# Editing a nanobody against a bacterial coiled-coil protein

The target was a coiled coil domain-containing protein from Betaproteobacteria, possibly a single domain of a longer chain. The binding site lay across its helices, on a surface mixing charged and hydrophobic side chains.

Target sequence: MSKHDDYTQAMKRQLDDLNEKMNALDAKAAEAKAEARDAYKAEVAKMRHQYKLAQTQFDKLKAAGEESWDKTVAEMDKIRDAFVHSFSYFKSQI

Starting nanobody, 122 residues: QVQLVESGGGSAQPGGSLRLSCAVSGSTSNLISVGWFRQAPGKQRELVARIYTLSDSTNYADSVKGRFTISRDNGWNTVYLQSNSLKPEDSAVYYCNVEYWDSEDVDLYDYWGQGTQVTVSS

All structures and binding outcomes here came from prediction, and none was measured. Numbering runs sequentially along each chain, without an antibody scheme. Each variant was made from, and compared with, the best design so far, called the working design. Edited residues are always the nanobody's, and the residues they touch are the target's.

## Leucine 54 to asparagine

Leu54, in CDR2, rested against the target's Tyr7. With asparagine there, the nanobody was predicted to bind more loosely than the working design. It could not be placed reliably, but a polar amide probably made a poor substitute for a hydrocarbon against that ring.

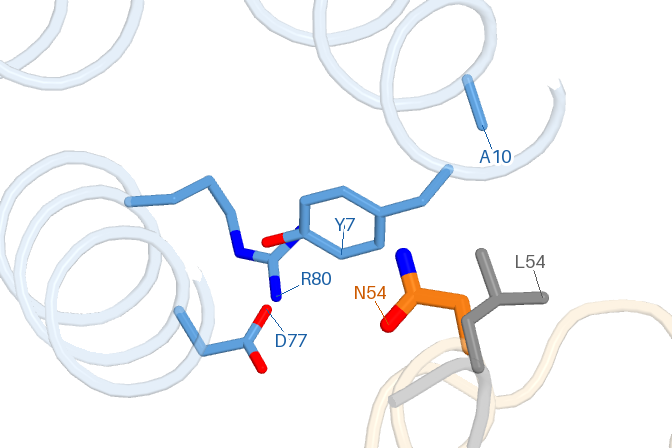
Leucine 54 to asparagine near the target's Tyr7, Ala10, Asp77 and Arg80, with the old side chain gray, the new one orange and target residues blue. In every panel, a dashed line is a polar contact in that particular model; some don't hold up in repeat predictions, and the text doesn't count them.

## Leucine 108 to histidine

Leu108, in CDR3, lay against Val84. When it became histidine, predicted binding held about level. His108 kept that contact, reached His85 and hydrogen-bonded to Ser88, perhaps trading hydrophobic burial for polar interactions of similar worth. Leucine was kept.

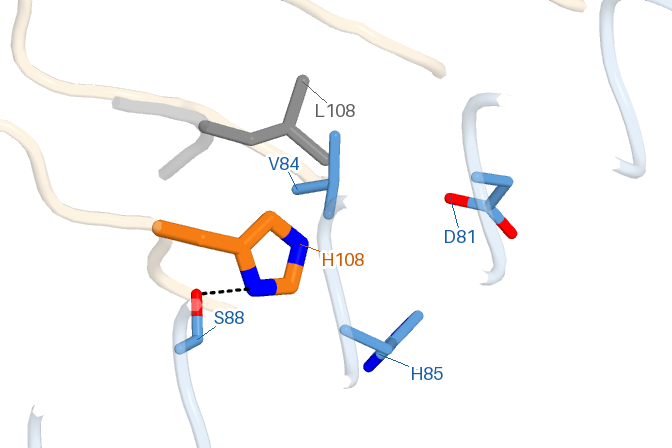
Leucine 108 to histidine beside the target's Val84, His85 and Ser88.

## Asparagine 59 to tryptophan

Asn59, in CDR2, touched Lys78. The tryptophan variant was compared with the working design, and its predicted binding was judged worse. No dependable pose emerged; the indole may have been too bulky beside the lysine.

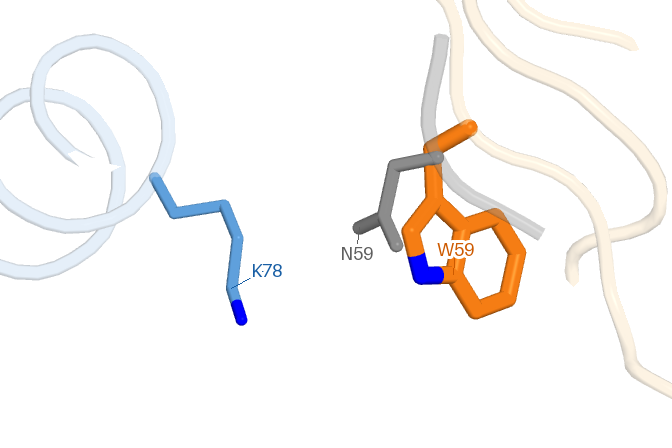
Asparagine 59 to tryptophan next to the target's Lys78.

## Leucine 54 to tyrosine

This edit offered the target's Tyr7 an aromatic neighbor in place of leucine. It made the nanobody inferior in predicted binding and left its placement uncertain. A rigid ring with a polar tip presumably fitted less well than an aliphatic chain.

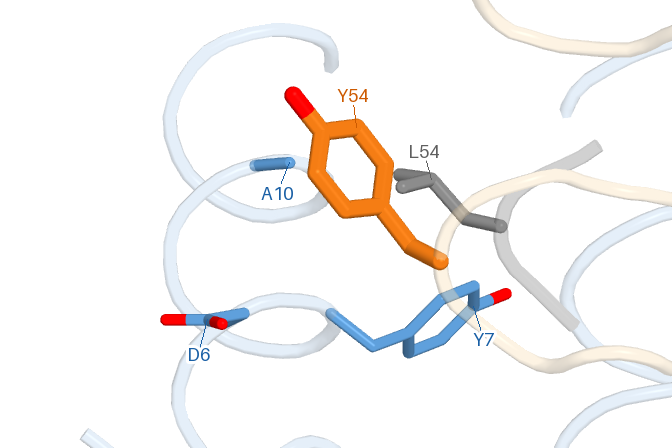
Leucine 54 to tyrosine near the target's Asp6, Tyr7 and Ala10.

## Glutamate 99 to leucine and valine 106 to lysine

In CDR3, Glu99 hydrogen-bonded to His85 while sitting near the like charge of Asp81, and Val106 leaned on Asp17 and Lys21. The doubly edited nanobody was a looser binder in the prediction, with no trustworthy pose. Leucine removed a possible repulsion but also gave up the hydrogen bond, and lysine added charge near Lys21. Either could have been responsible.

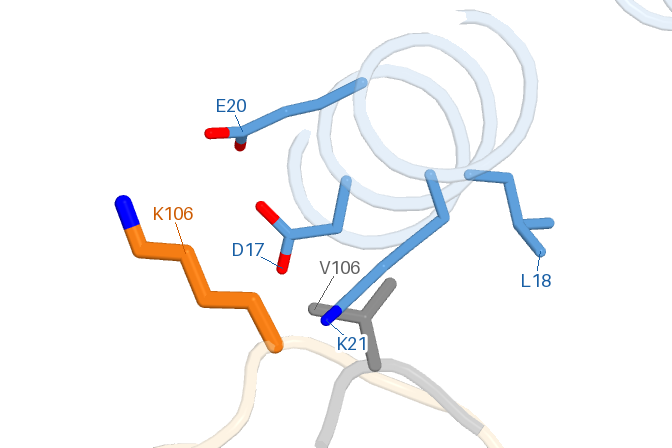
Valine 106 to lysine among the target's Asp17, Leu18, Glu20 and Lys21.

## Serine 57 to lysine

Ser57, in CDR2, sat against Ala74 and hydrogen-bonded to Asp77. With lysine, computed binding worsened and the pose was uncertain. Although lysine can pair with aspartate, its long chain probably could not reproduce serine's close fit.

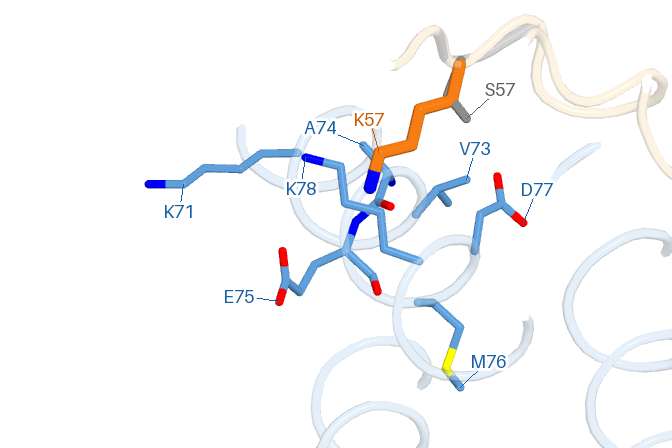
Serine 57 to lysine, overlaid on the earlier design's pose near the target's Ala74, Asp77 and Lys78.

## Leucine 54 to methionine and asparagine 59 to aspartate

These CDR2 residues touched Tyr7 and Lys78, respectively. Set against the working design, the variant was predicted to bind better, and both edits were carried forward. Met54 spread across Tyr7 and Ala10, while Asp59 formed a salt bridge with Lys78. Elsewhere, the nanobody's Ser55 reached Tyr7 and its Val106 reached Leu18, though Tyr52 lost a hydrogen bond to Asp81. Flexible hydrophobic packing and charge pairing were both plausible gains, but their shares could not be separated.

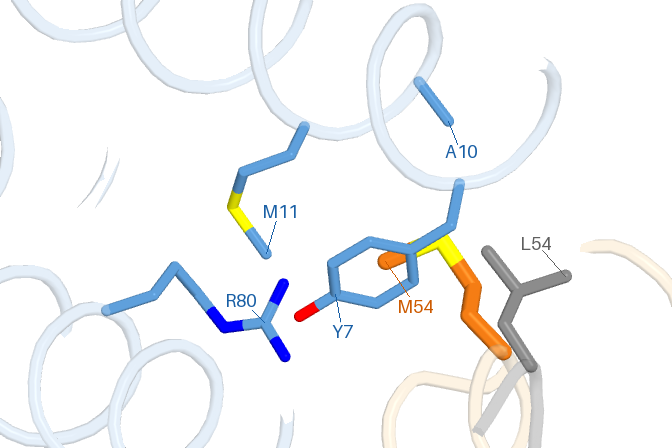
Leucine 54 to methionine near the target's Tyr7, Ala10, Met11 and Arg80.

## Isoleucine 32 to leucine

Ile32, in CDR1, only grazed Gln14 and Arg80. Leucine made the nanobody superior in predicted binding and joined the working design. It brushed Val84 as well, while the nanobody's Arg50 lost its salt bridge to Asp81 and Trp101 lost contact with Gln14. These contacts did not explain the gain.

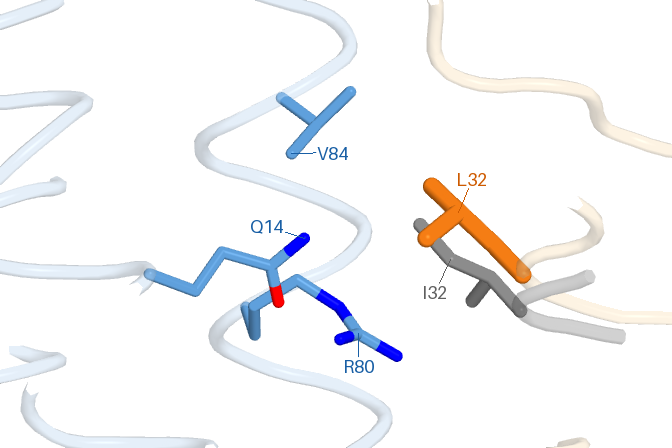
Isoleucine 32 to leucine near the target's Gln14, Arg80 and Val84.

## Serine 55 to phenylalanine

Ser55, in CDR2, touched Tyr7 and hydrogen-bonded to Asp77. Phenylalanine gave a far looser binder in the model. The nanobody adopted a different pose, with Phe55 against Glu43, Met47, Ser86 and Phe90. Most likely the original site could not accommodate a ring in place of the small hydrogen-bonding residue.

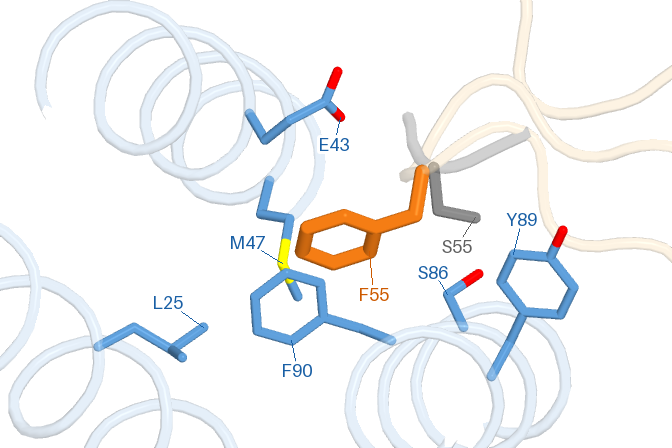
Serine 55 to phenylalanine, with the two binders overlaid near the target's Glu43, Met47, Ser86 and Phe90.

## Methionine 54 to isoleucine and tryptophan 101 to histidine

In the working design, Met54 covered Tyr7, Ala10 and Met11, and Trp101 of CDR3 lay over Leu18, Val84 and Phe87. With both replaced, predicted binding worsened sharply, and no reliable complex emerged. Isoleucine has less reach and histidine less hydrophobic surface, so either patch may have suffered.

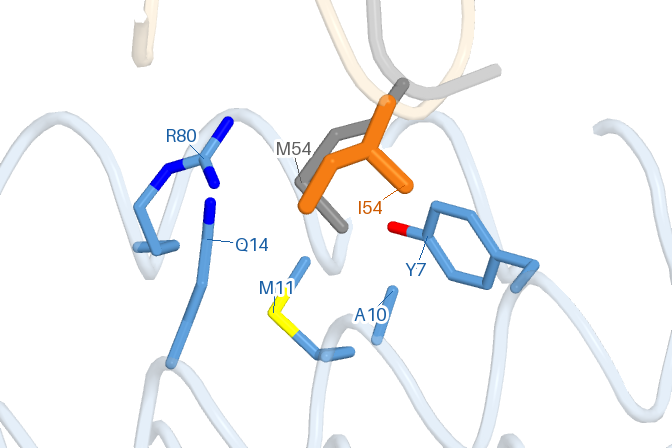
Methionine 54 to isoleucine near the target's Tyr7, Ala10 and Met11.

## Methionine 54 to asparagine

Here only the methionine lying on Tyr7, Ala10 and Met11 changed. The variant's computed binding was judged far worse, and its pose was unresolved. As when it replaced leucine, asparagine seemed too short and polar for this patch.

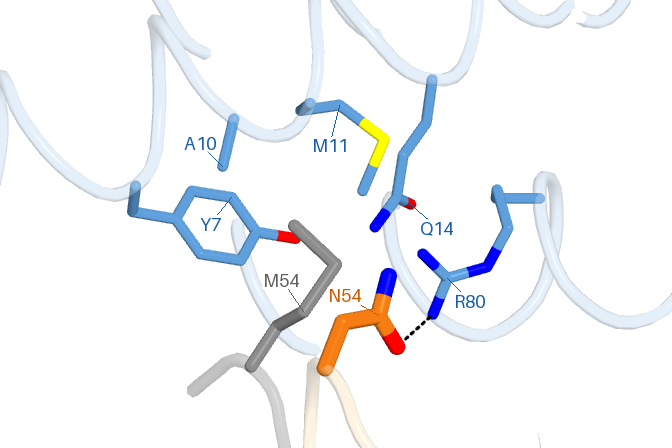
Methionine 54 to asparagine beside the target's Tyr7, Ala10 and Met11.

## Aspartate 110 to glutamate

Asp110, in CDR3, made only glancing contact with His85. Lengthening it made the nanobody a better predicted binder, and the edit was retained. Glu110 remained just as peripheral, but the nanobody's Trp101 regained Gln14 and its Asp107 settled against Lys91. The benefit may therefore have been indirect, through the seating of the loop.

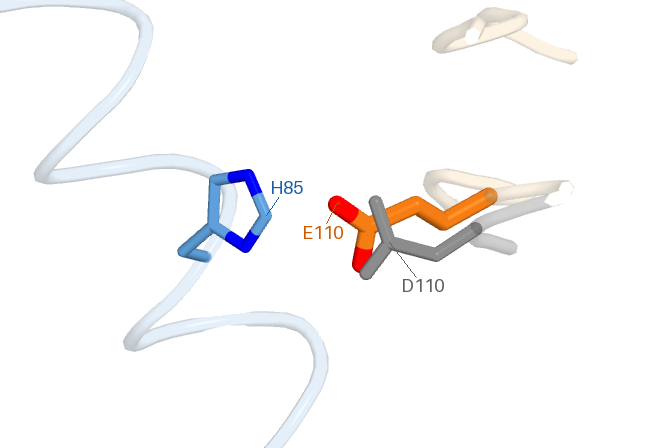
Aspartate 110 to glutamate near the target's His85.

## Serine 55 to tryptophan

This edit put an indole where serine touched Tyr7 and hydrogen-bonded to Asp77. The resulting nanobody was expected to bind far more loosely and could not be positioned with confidence. Together with the phenylalanine variant, this suggested little room for bulk here.

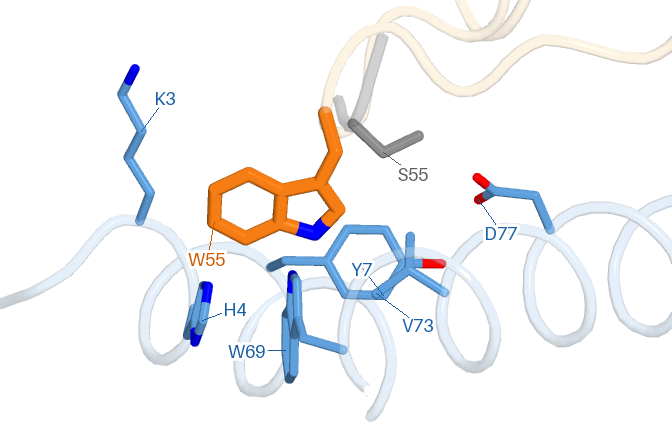
Serine 55 to tryptophan, overlaid on the earlier design's pose near the target's Tyr7, Val73 and Asp77.

## Tyrosine 52 to arginine and valine 106 to lysine

Tyr52, in CDR2, lay across Asp77 and Asp81, and Val106 touched Asp17, Leu18, Lys21 and Phe87. With both made basic, predicted binding fell steeply. Arg52 formed a salt bridge with Asp81 but approached the positive Arg80. Lys106 paired with Asp17 and Glu20 but left Leu18 and Phe87, and the nanobody's Ser57 and Asp59 slipped off Ala74 and Lys78. The new salt bridges apparently could not repay the repulsion and lost packing.

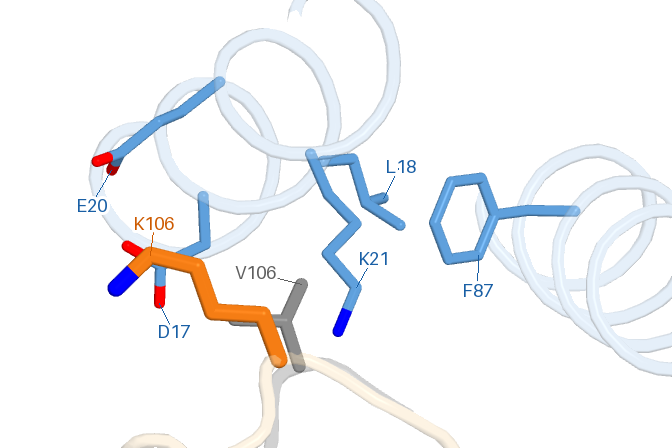
Valine 106 to lysine near the target's Asp17, Leu18, Glu20, Lys21 and Phe87.

## Tyrosine 52 to phenylalanine and aspartate 59 to glutamate

Tyr52 rested on Asp77 and Asp81, and Asp59 on Lys78. The variant's predicted binding was judged about equivalent, and neither edit was adopted. Phe52 kept its neighbors and added Lys78, Glu59 stayed against Lys78, and the nanobody's Arg50 recovered its salt bridge to Asp81. Preserving a ring and an acid presumably preserved what mattered.

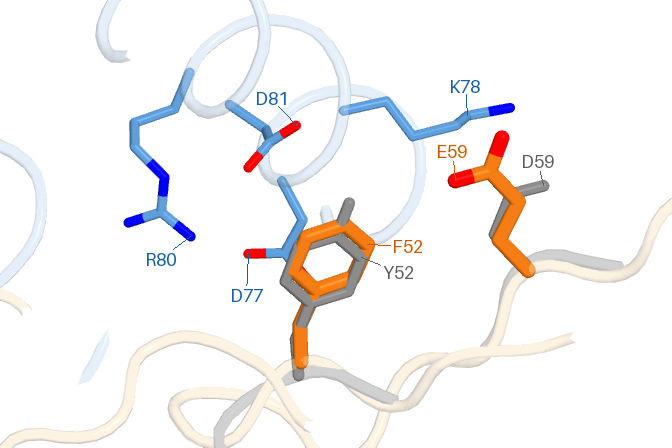
Tyrosine 52 to phenylalanine and aspartate 59 to glutamate near the target's Asp77, Lys78, Arg80 and Asp81.

## Valine 106 to isoleucine and leucine 108 to asparagine

Val106 sat among Asp17, Leu18, Lys21 and Phe87, while Leu108 touched Val84 and His85. Together the edits left the nanobody far inferior in modelled binding. Ile106 retained only Lys21, and Asn108 only Val84. The loss of CDR3 packing was the likely cause, though neither edit could be singled out.

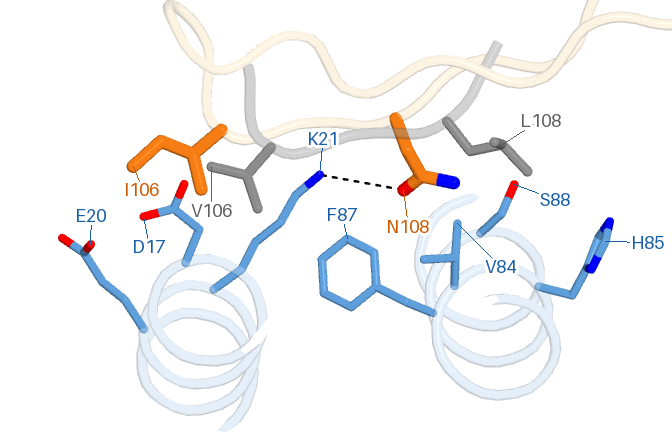
Valine 106 to isoleucine and leucine 108 to asparagine near the target's Asp17, Lys21, Val84, His85 and Phe87.

## Tyrosine 52 to arginine and aspartate 107 to glutamate

Tyr52 covered Asp77 and Asp81. Asp107, in CDR3, hydrogen-bonded to Ser88 and lay against Lys91 in a salt bridge. This pair produced a much looser binder by prediction. Arg52 again paired with Asp81 close to Arg80, and the same neighboring CDR2 contacts disappeared. Glu107 kept only its salt bridge. The recurring pattern cast suspicion on arginine, although it was never tested alone.

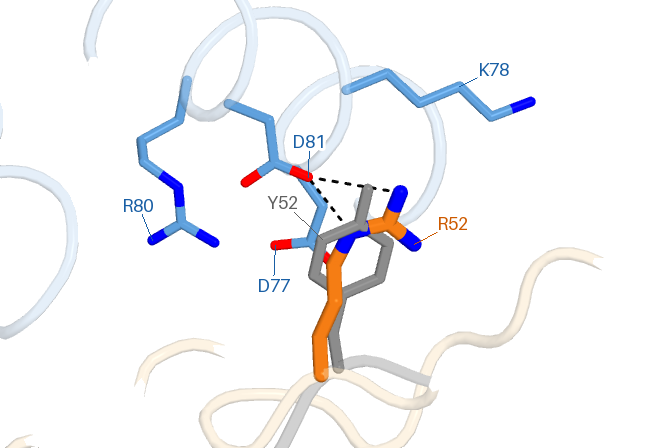
Tyrosine 52 to arginine among the target's Asp77, Lys78, Arg80 and Asp81.

## Tryptophan 101 to threonine

Trp101 spanned Gln14, Leu18 and Val84. With threonine, computed binding dropped markedly, and the working design stood. Thr101 made no steady contact with the target, and the nanobody's Asp107 lost its Ser88 hydrogen bond and its packing against Lys91. The indole probably both covered hydrophobic surface and steadied the loop.

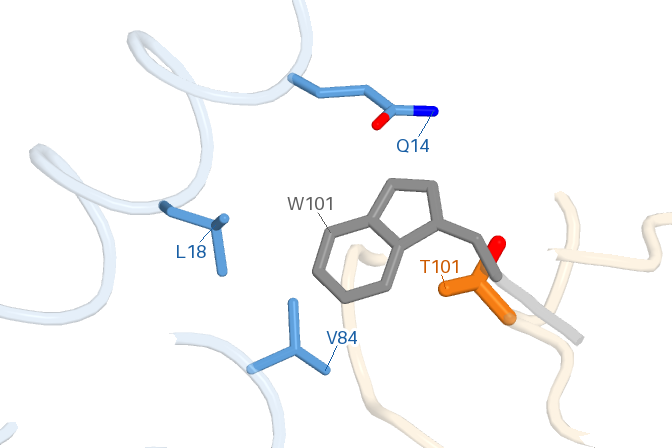
Tryptophan 101 to threonine near the target's Gln14, Leu18 and Val84.

## The final design

The best design carried isoleucine 32 to leucine, leucine 54 to methionine, asparagine 59 to aspartate and aspartate 110 to glutamate. It was predicted to bind far better than the starting nanobody, through a confidently modelled interface in which Leu32 rested on the target's Arg80.

Final sequence: QVQLVESGGGSAQPGGSLRLSCAVSGSTSNLLSVGWFRQAPGKQRELVARIYTMSDSTDYADSVKGRFTISRDNGWNTVYLQSNSLKPEDSAVYYCNVEYWDSEDVDLYEYWGQGTQVTVSS

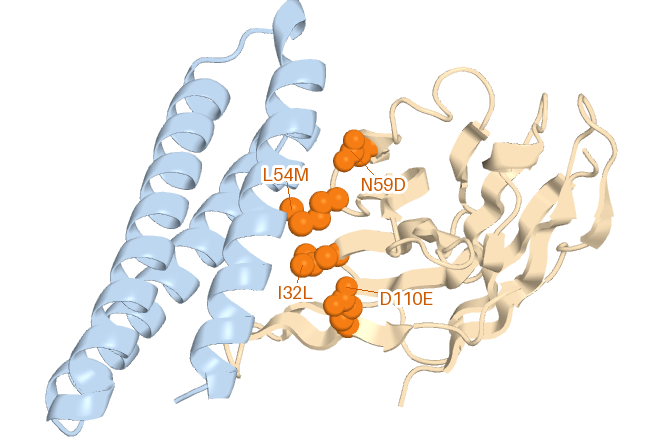
The final complex, with the target pale blue, the nanobody pale orange and side chains that differ from the start as orange spheres.

## What this target wants from a binder

In CDR2, the predictions favored a flexible hydrophobic chain at 54, against the target's Tyr7 and Ala10, and small serines at 55 and 57, hydrogen-bonding to Asp77. They also favored an aromatic ring at 52, over Asp77 and Asp81, and an acid at 59, beside Lys78.

In CDR3, they favored tryptophan at 101 and valine at 106 over the patch formed by the target's Leu18, Val84 and Phe87, with leucine or histidine at 108 against Val84 and His85. Glu99 and Asp107 supplied polar links to His85, Ser88 and Lys91. Leucine at 32 and glutamate at 110 helped for less evident reasons.

The predictions argued against bulky rings at 55 or 59, lysine at 57, asparagine or tyrosine at 54, and shrinking Trp101. Arginine at 52 and lysine at 106, tested only in combinations, also fared poorly, which suggested that salt bridges to this target were not worth gaining at the expense of close packing.